# A minibinder against a Riboviria capsid protein

The target was the capsid protein from Riboviria sp.

Target sequence: MRVLSAQLNPMKMARNRNRGGFAQGMGAGGGGNIRTVTVPLPLDGDIEGGASTSVALSKATCEPLKSVLAGAAEWRVTQARVEYQTYNPAAVGLVEFAVTPDDWPDLGKAIVLNGGIQCTASTARRSTPVRGGFAPDWKSLGDEGLKVHYLVKGAESGAKVGQFVVHTTIQTRGIGA

Starting binder sequence: QYDFRNIQDAADVLRDQGGFSDEEIDAFVRYLREEKGVSDDDVDSEIIMRYAREFFREYYRRR

Structure prediction before any mutation:
């Protein structure tokens, strides 16, 4: 039994904004500066024929994210757009994908709630935004920021057809190691 | 994308297209009626789907 309560009020997390958030001599440790960037982040792993699975955005699955998060204590994703990019304009097959802000169980639920998109595996670029917003909770740097669920039809099993790039708006706060 | 005329239409879509379980759907319908005050006489599909995204985001985050 769970109730959506005021304890999960995201507005508290957004109130601590400072202009010039990287200024020397940052104030006493009572409030953290929030830094915001929007960057394209390629996800590790090729999209392969026969796949029906998911891939997360994390430091483990996206090397450039390590640089984005460097020096921060916590992070969160606030907005994202997921883009399929073909490796081969002659690729055979269809790629269907949907993105979720958190650890959702499967593609079917992701498609119904967030909307899915389908394109041919040969499609140069096709993208869809994340709907439904992201949880306001701050995450440890090792946590996953979002998940892309996908299914490849009609391509030869194991054939590498493309990659996902996530255009991600990320907030960081605090100073870590 | 959806054109729900009542809460049952939304439940049917979640079940049939999304594969949501009866438990999940019952919890969501309860949320709609008890927390959001949605009645069958005044259903807006975009609003219902926004509520679904909010509800299930929390529901799965805790699993």
């Amino acid at each position: 039994m769970r109730v959506l309560s005021a304890q999960l009020n995201p507005m508290k997390m957004a109130r601590n904004r400072n202009r010039g958030g990287f200024a020397q001599g940052m104030g006493a440790g009572g409030g953290g500066n929030i830094r915001t960037v929007t960057v394209p982040l390629p996800l590790d792993g090729d999209i392969e024929g026969g796949a029906s699975t998911s891939v997360a955005l994390s430091k483990a699955t996206c090397e450039p994210l390590k640089s984005v998060l460097a020096g921060a204590a916590e992070w969160r994703v606030t907005q994202a757009r997921v883009e399929y990019q073909t490796y081969n304009p002659a690729a055979v097959g269809l790629v269907e994908f949907a993105v979720t802000p958190d650890d959702w169980p499967d593609l079917g639920k992701a498609i119904v709630l967030n909307g899915g998109i389908q394109c041919t595996a040969s499609t140069a670029r096709r993208s869809t935004p994340v709907r439904g917003g992201f949880a306001p909770d701050w995450k440890s740097l090792g946590d996953e920021g979002l998940k892309v669920h996908y299914l490849v039809k009609g391509a030869e099993s194991g054939a590498k057809v493309g990659q996902f790039v996530v255009h991600t708006t990320i907030q960081t706060r605090g100073i870590g190691a | 994308q959806y054109d729900f005329r009542n809460i049952q239409d939304a439940a049917d879509v979640l079940r049939d297209q999304g594969g949501f379980s009866d438990e999940e759907i019952d919890a969501f319908v309860r949320y709609l009626r008890e927390e959001k005050g949605v009645s069958d006489d005044d259903v807006d599909s975009e609003i219902i789907m926004r509520y679904a995204r909010e509800f299930f985001r929390e529901y799965y985050r805790r699993r």

All structures and outcomes described here were computed, so they are plausible predictions that no measurement has verified.

## The rim of the interface

The first mutant put tryptophan in place of the binder's Tyr2, Gly18 and Arg62, and asparagine in place of Arg61. Tyr2 and Gly18 had grazed the target around Val112, Arg62 had no steady partner, and Arg61 had formed a salt bridge with target Asp137. Predicted binding was weaker than for the starting design, and no reliable bound structure emerged. Added bulk or the loss of an ion pair may have been responsible.

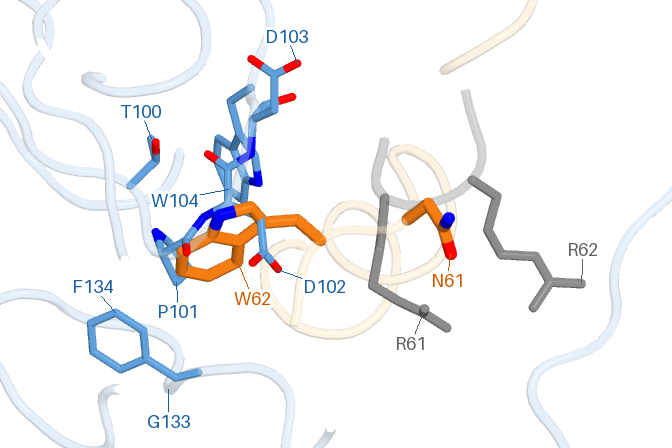
Tryptophan in place of Arg62 and asparagine in place of Arg61, overlaid on the earlier pose near target Asp102 and Trp104, with old side chains gray, new ones orange and target residues blue. Here and below, any dashes link polar atoms that lie close in one sampled model; a bond that most other predictions lack is treated as absent in the text.

Next came methionine in place of Gly18, alanine in place of Met49, arginine in place of Tyr59 and leucine in place of Tyr60. Gly18 had made only light contact and Tyr59 no consistent contact, but Met49 had rested on target Val112 and Leu113, and Tyr60 on target Trp104, Pro105 and Lys109. Predicted affinity fell sharply. The binder could not be placed with confidence, perhaps because two packing side chains had shrunk at once.

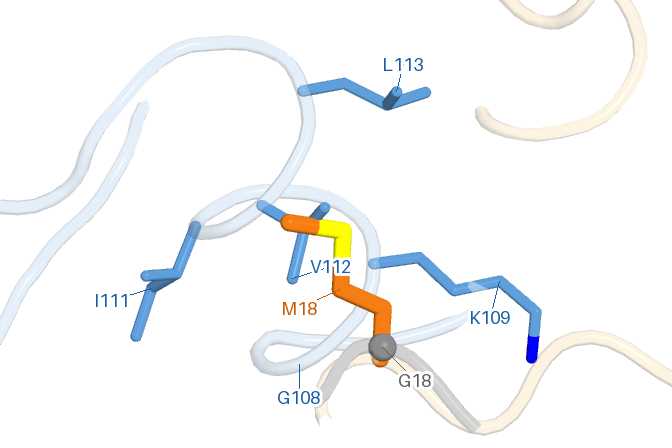
Methionine in place of Gly18, overlaid on the earlier pose beside target Gly108, Lys109 and Val112.

Another mutant of the starting design had valine in place of Phe55, a helix 3 residue with no lasting target contact. The substitution was predicted to be tolerated. The binder shifted, Val55 met target Leu8, and binder Arg57 reached target Asp102 and Trp104. These new contacts brought no net benefit, and Phe55 stayed.

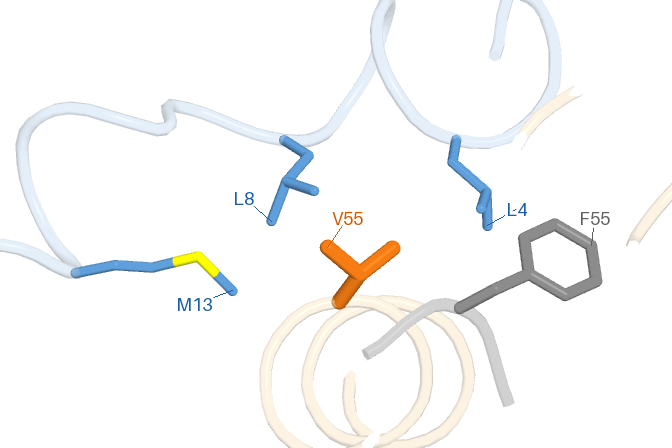
Valine in place of Phe55, with target Leu4, Leu8 and Met13.

Isoleucine in place of Val13 enlarged a helix 1 residue that had brushed target Val112. Computed binding held level. Ile13 made no steady contact, while binder Tyr2 settled against Val112, possibly an even trade. Val13 was retained.

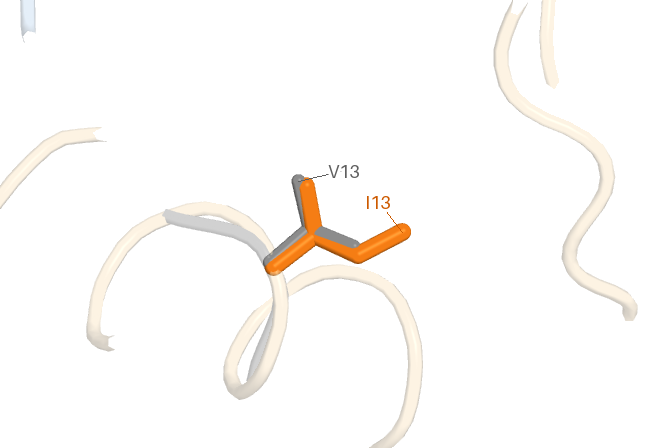
Isoleucine in place of Val13, with the old binder overlaid on the new pose and no target residue close enough to draw.

Phenylalanine in place of Tyr2 removed the hydroxyl from a loop residue at the edge of target Val112. Predicted affinity was about the same. Phe2 kept that light touch, and binder Arg53 gained packing against target Trp104. The hydroxyl apparently mattered little in this pose, and the starting design remained the best design so far.

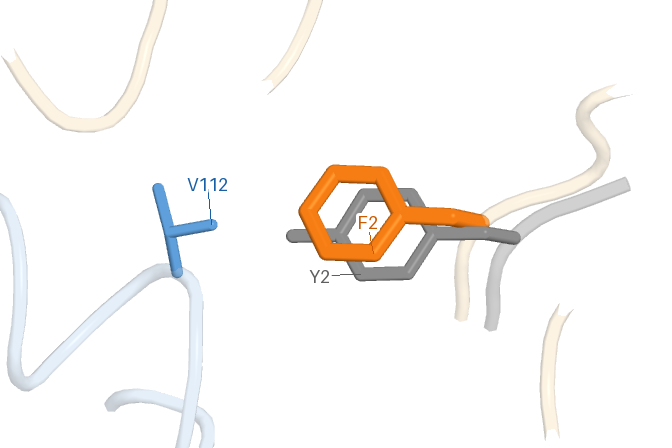
Phenylalanine in place of Tyr2, beside target Val112.

## Around target Trp104, Lys109 and Leu113

The next mutant combined arginine in place of Ala11, glutamate in place of Gln17, tryptophan in place of Tyr59 and phenylalanine in place of Tyr60. Ala11 and Tyr59 had lacked steady partners, Gln17 had skimmed target Gly108 and Val112, and Tyr60 had covered target Trp104, Pro105 and Lys109. Predicted binding was much stronger, and all four substitutions were carried forward.

Phe60 kept the tyrosine's contacts and added target Leu113, while binder Tyr2 closed onto target Val112. The other substituted positions gained no contacts. A ring without a hydroxyl may have suited this largely nonpolar patch, but no substitution was tested alone, so none could be given the credit.

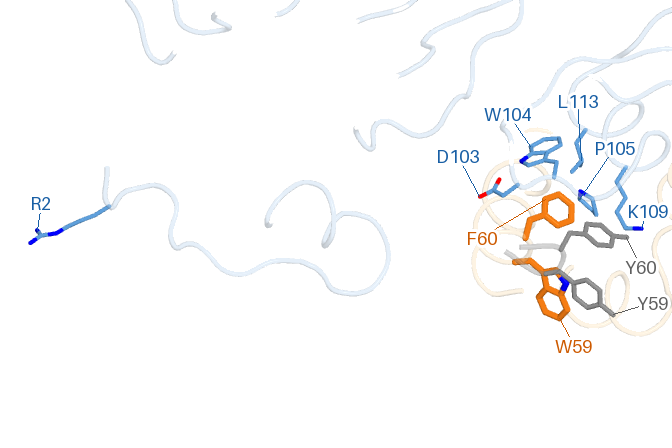
Phenylalanine in place of Tyr60 and tryptophan in place of Tyr59, with target Trp104, Pro105, Lys109 and Leu113.

In this new background, asparagine in place of Glu24 neutralized a helix 2 residue that had just reached target Lys109. Computed binding went down, and Glu24 stayed. Asn24 still grazed the lysine and binder Phe56 gained target Trp104, but binder Arg57 and Phe60 lost their packing against target Gly133 and Leu113, respectively. The negative charge had probably helped by attracting the lysine.

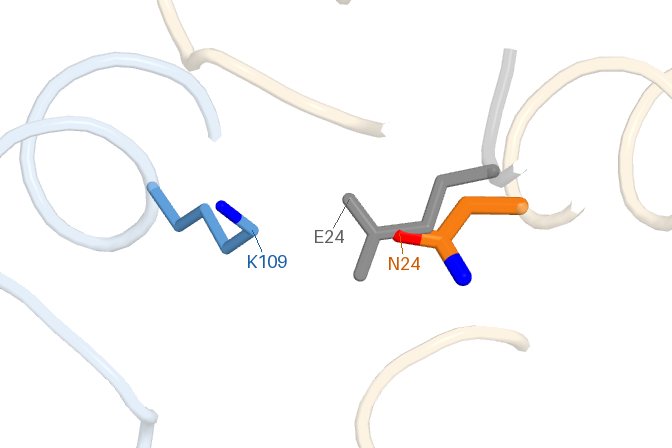
Asparagine in place of Glu24, near target Lys109.

Glycine in place of Ala52 removed a helix 3 methyl group at a position lightly touching target Leu113. Predicted affinity rose, making this the best design so far. The binder moved: its Tyr2 hydrogen-bonded to target Glu96, its Phe4 met Val112, and its Leu14 met Leu113. In exchange, it gave up Met49's packing against target Val112 and hydrogen bonds to target Lys109 and Gly133. Glycine usually destabilizes a helix, but here it may have made room for a better fit.

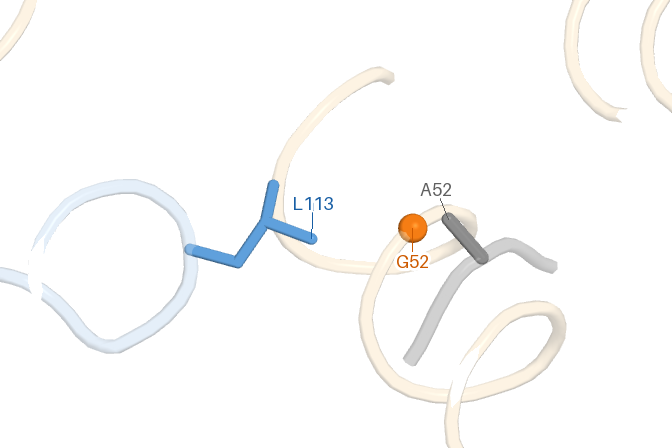
Glycine in place of Ala52, beside target Leu113.

The following mutant carried leucine in place of Gln1, tyrosine in place of Glu24, glutamine in place of Arg53 and tryptophan in place of Phe60. Gln1 had contacted target Gly115 and Gly116, and Glu24 by now had a salt bridge with target Lys109. Arg53 had lain against target Trp104 and Leu113, and Phe60 against Trp104, Pro105 and Lys109. The combination was predicted to be severely damaging and was dropped.

Leu1 moved to target Arg131, and Gln53 kept a hydrogen bond to the Leu113 backbone while adding one to target Asn114. However, Tyr24 lost the salt bridge, and Trp60 left Trp104 and Lys109, bonding to the backbone of target Asp103. The recent contacts of binder Tyr2, Phe4 and Leu14 also vanished. These losses probably outweighed the gains.

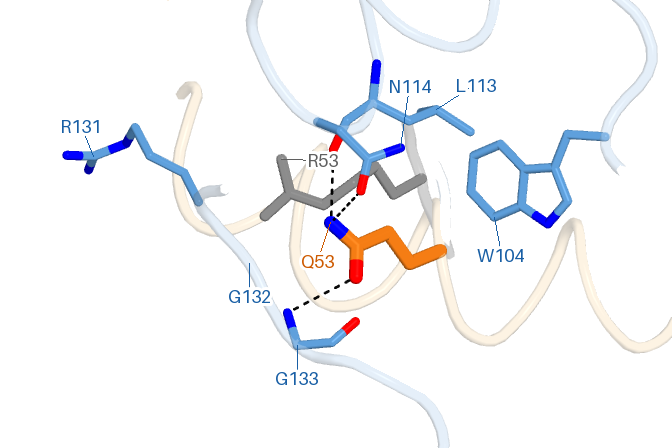
Glutamine in place of Arg53, with target Trp104, Leu113, Asn114 and Arg131.

## The binder's loops

Proline in place of Phe20 altered a loop residue that had nestled against target Lys109 and Leu113. Computed binding went down steeply, and the substitution was discarded. No dependable complex was obtained. Proline removed the aromatic ring and restricted the backbone, either of which could explain the result.

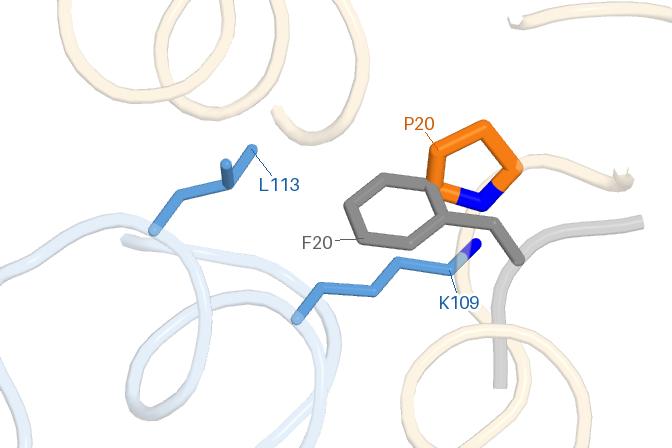
Proline in place of Phe20, overlaid on the earlier pose near target Lys109 and Leu113.

Glutamate in place of Asp3 lengthened an acidic loop residue that had no regular partner on the target. This was predicted to be advantageous, and the mutant became the best design so far. Glu3 had no regular partner either, so the contacts did not explain the gain.

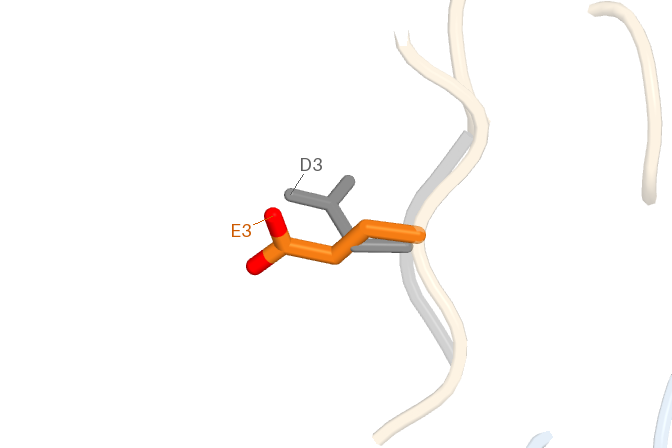
Glutamate in place of Asp3, with no target residue near enough to show.

## Where helices 1 and 3 met the target

The next mutant had asparagine in place of Gln1, tyrosine in place of Leu14, alanine in place of Gly18 and glutamine in place of Glu24. Gln1 had leaned on target Ile117 and Leu14 on target Leu113. Gly18 and Glu24 had held target Lys109 through a backbone hydrogen bond and a salt bridge, respectively. Predicted binding was far weaker, and nothing was kept.

Asn1 added a hydrogen bond to the backbone of target Gln118, and Tyr14 and Ala18 both reached target Val112. Yet Gln24 lost the salt bridge, and binder Tyr2, Phe4 and Arg53 each gave up an interaction. Lost charge and crowding near Val112 were both plausible causes.

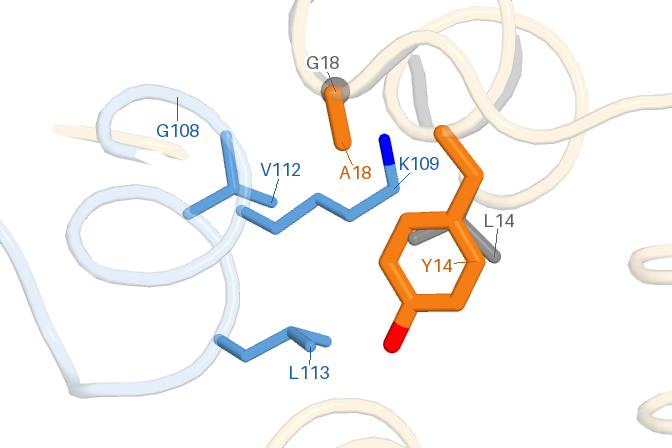
Alanine in place of Gly18 and tyrosine in place of Leu14, with the old binder overlaid on the new pose near target Lys109, Val112 and Leu113.

Threonine in place of Gln1 and serine in place of Gly18 were then combined with valine in place of both Arg53 and Phe56. Gln1 had touched target Ile117 and Gly18 target Lys109. Arg53 and Phe56 had both pressed against target Trp104 and Leu113. Predicted affinity fell a long way, with no convincing bound arrangement. Short, branched valines probably could not span that surface and may also have weakened helix 3.

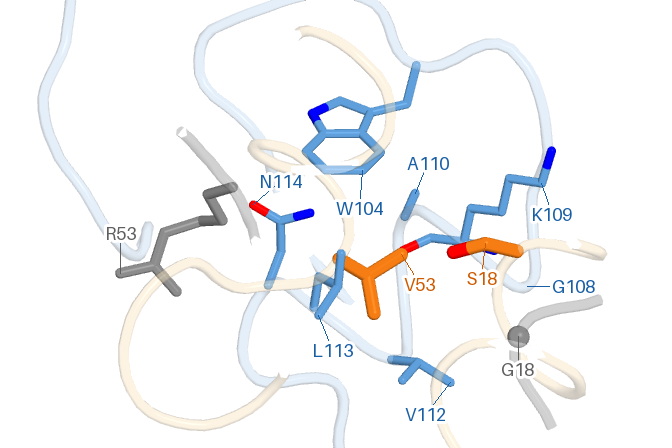
Valine in place of Arg53 and serine in place of Gly18, overlaid on the earlier pose with target Trp104, Lys109 and Leu113.

Arginine in place of Phe60, again made in the best design so far, replaced the ring lying on target Trp104, Pro105 and Lys109. It was predicted to be highly damaging. Arg60 retained only Pro105, and binder Tyr2 lost its packing against target Glu96. A flexible, positive side chain was probably a poor match for a nonpolar patch bordered by lysine, and Phe60 stayed.

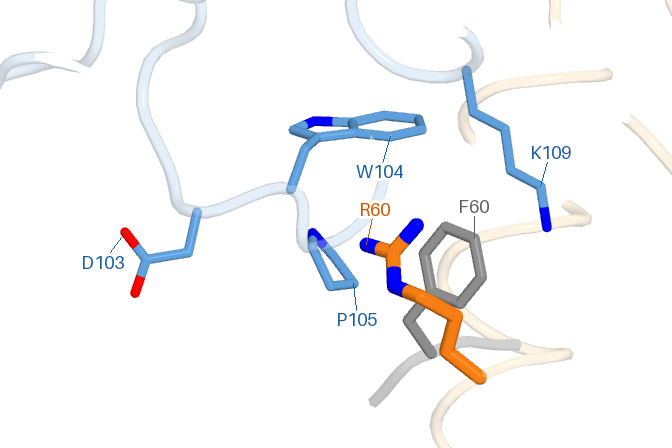
Arginine in place of Phe60, with target Asp103, Trp104, Pro105 and Lys109.

Another mutant put tyrosine in place of both Leu14 and Phe20, phenylalanine in place of Gly18 and alanine in place of Phe56. Leu14, Phe20 and Phe56 had surrounded target Leu113, while Gly18 had bonded to the backbone of target Lys109. Computed binding went down markedly, and the mutant was set aside. Its position on the target was uncertain, but crowding on one side of Leu113 and a gap on the other could have contributed.

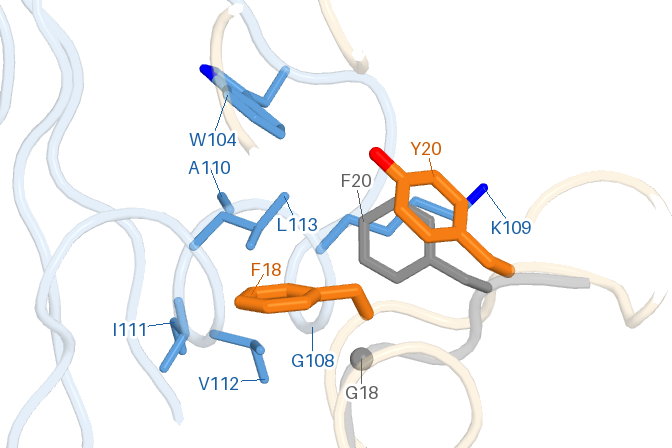
Phenylalanine in place of Gly18 and tyrosine in place of Phe20, overlaid on the earlier pose near target Lys109, Val112 and Leu113.

Valine in place of Gly52 added a branched side chain where the binder had only brushed target Leu113. Predicted binding was much weaker, and no trustworthy pose was found. Since glycine had also outperformed alanine, the likely reason was a lack of room at this position.

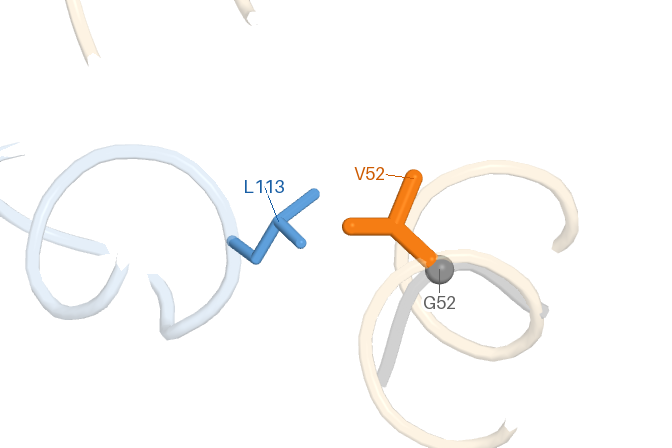
Valine in place of Gly52, overlaid on the earlier pose beside target Leu113.

## The whole interface

The best design overall carried Glu3, Arg11, Glu17, Gly52, Trp59 and Phe60. Its predicted binding was far stronger than that of the starting design, and its interface was modelled with confidence.

Final binder sequence: QYEFRNIQDARDVLRDEGGFSDEEIDAFVRYLREEKGVSDDDVDSEIIMRYGREFFREWFRRR

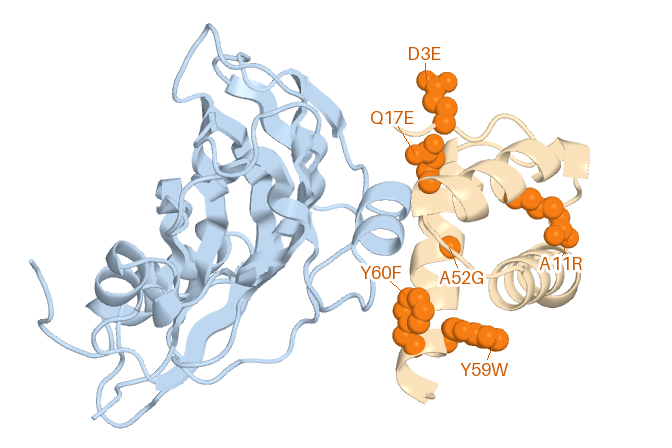
The final complex, with the target pale blue, the binder pale orange and the side chains that differ from the start as orange spheres.

The predictions favored nonpolar cover for target Trp104, Pro105, Val112 and Leu113. Binder Leu14, Phe20, Met49 and Phe56 gathered around Leu113, the rings of Tyr2 and Phe4 covered Val112, and Phe60 lay across Trp104, Pro105 and Lys109. The long side chain of binder Arg53 joined this packing and hydrogen-bonded to the Leu113 backbone.

At the edges, the favored design had complementary polar partners: binder Glu24 for target Lys109, binder Arg57 for target Asp102, and binder Tyr2 for target Glu96. Glycine was preferred at binder position 52, and possibly at 18, which was only ever changed alongside other positions.

The predictions argued against bulk at binder position 52, proline at 20, arginine at 60 and loss of the negative charge at 24. They also disfavored shrinking Met49, Arg53 or Phe56, although that evidence came only from combined substitutions.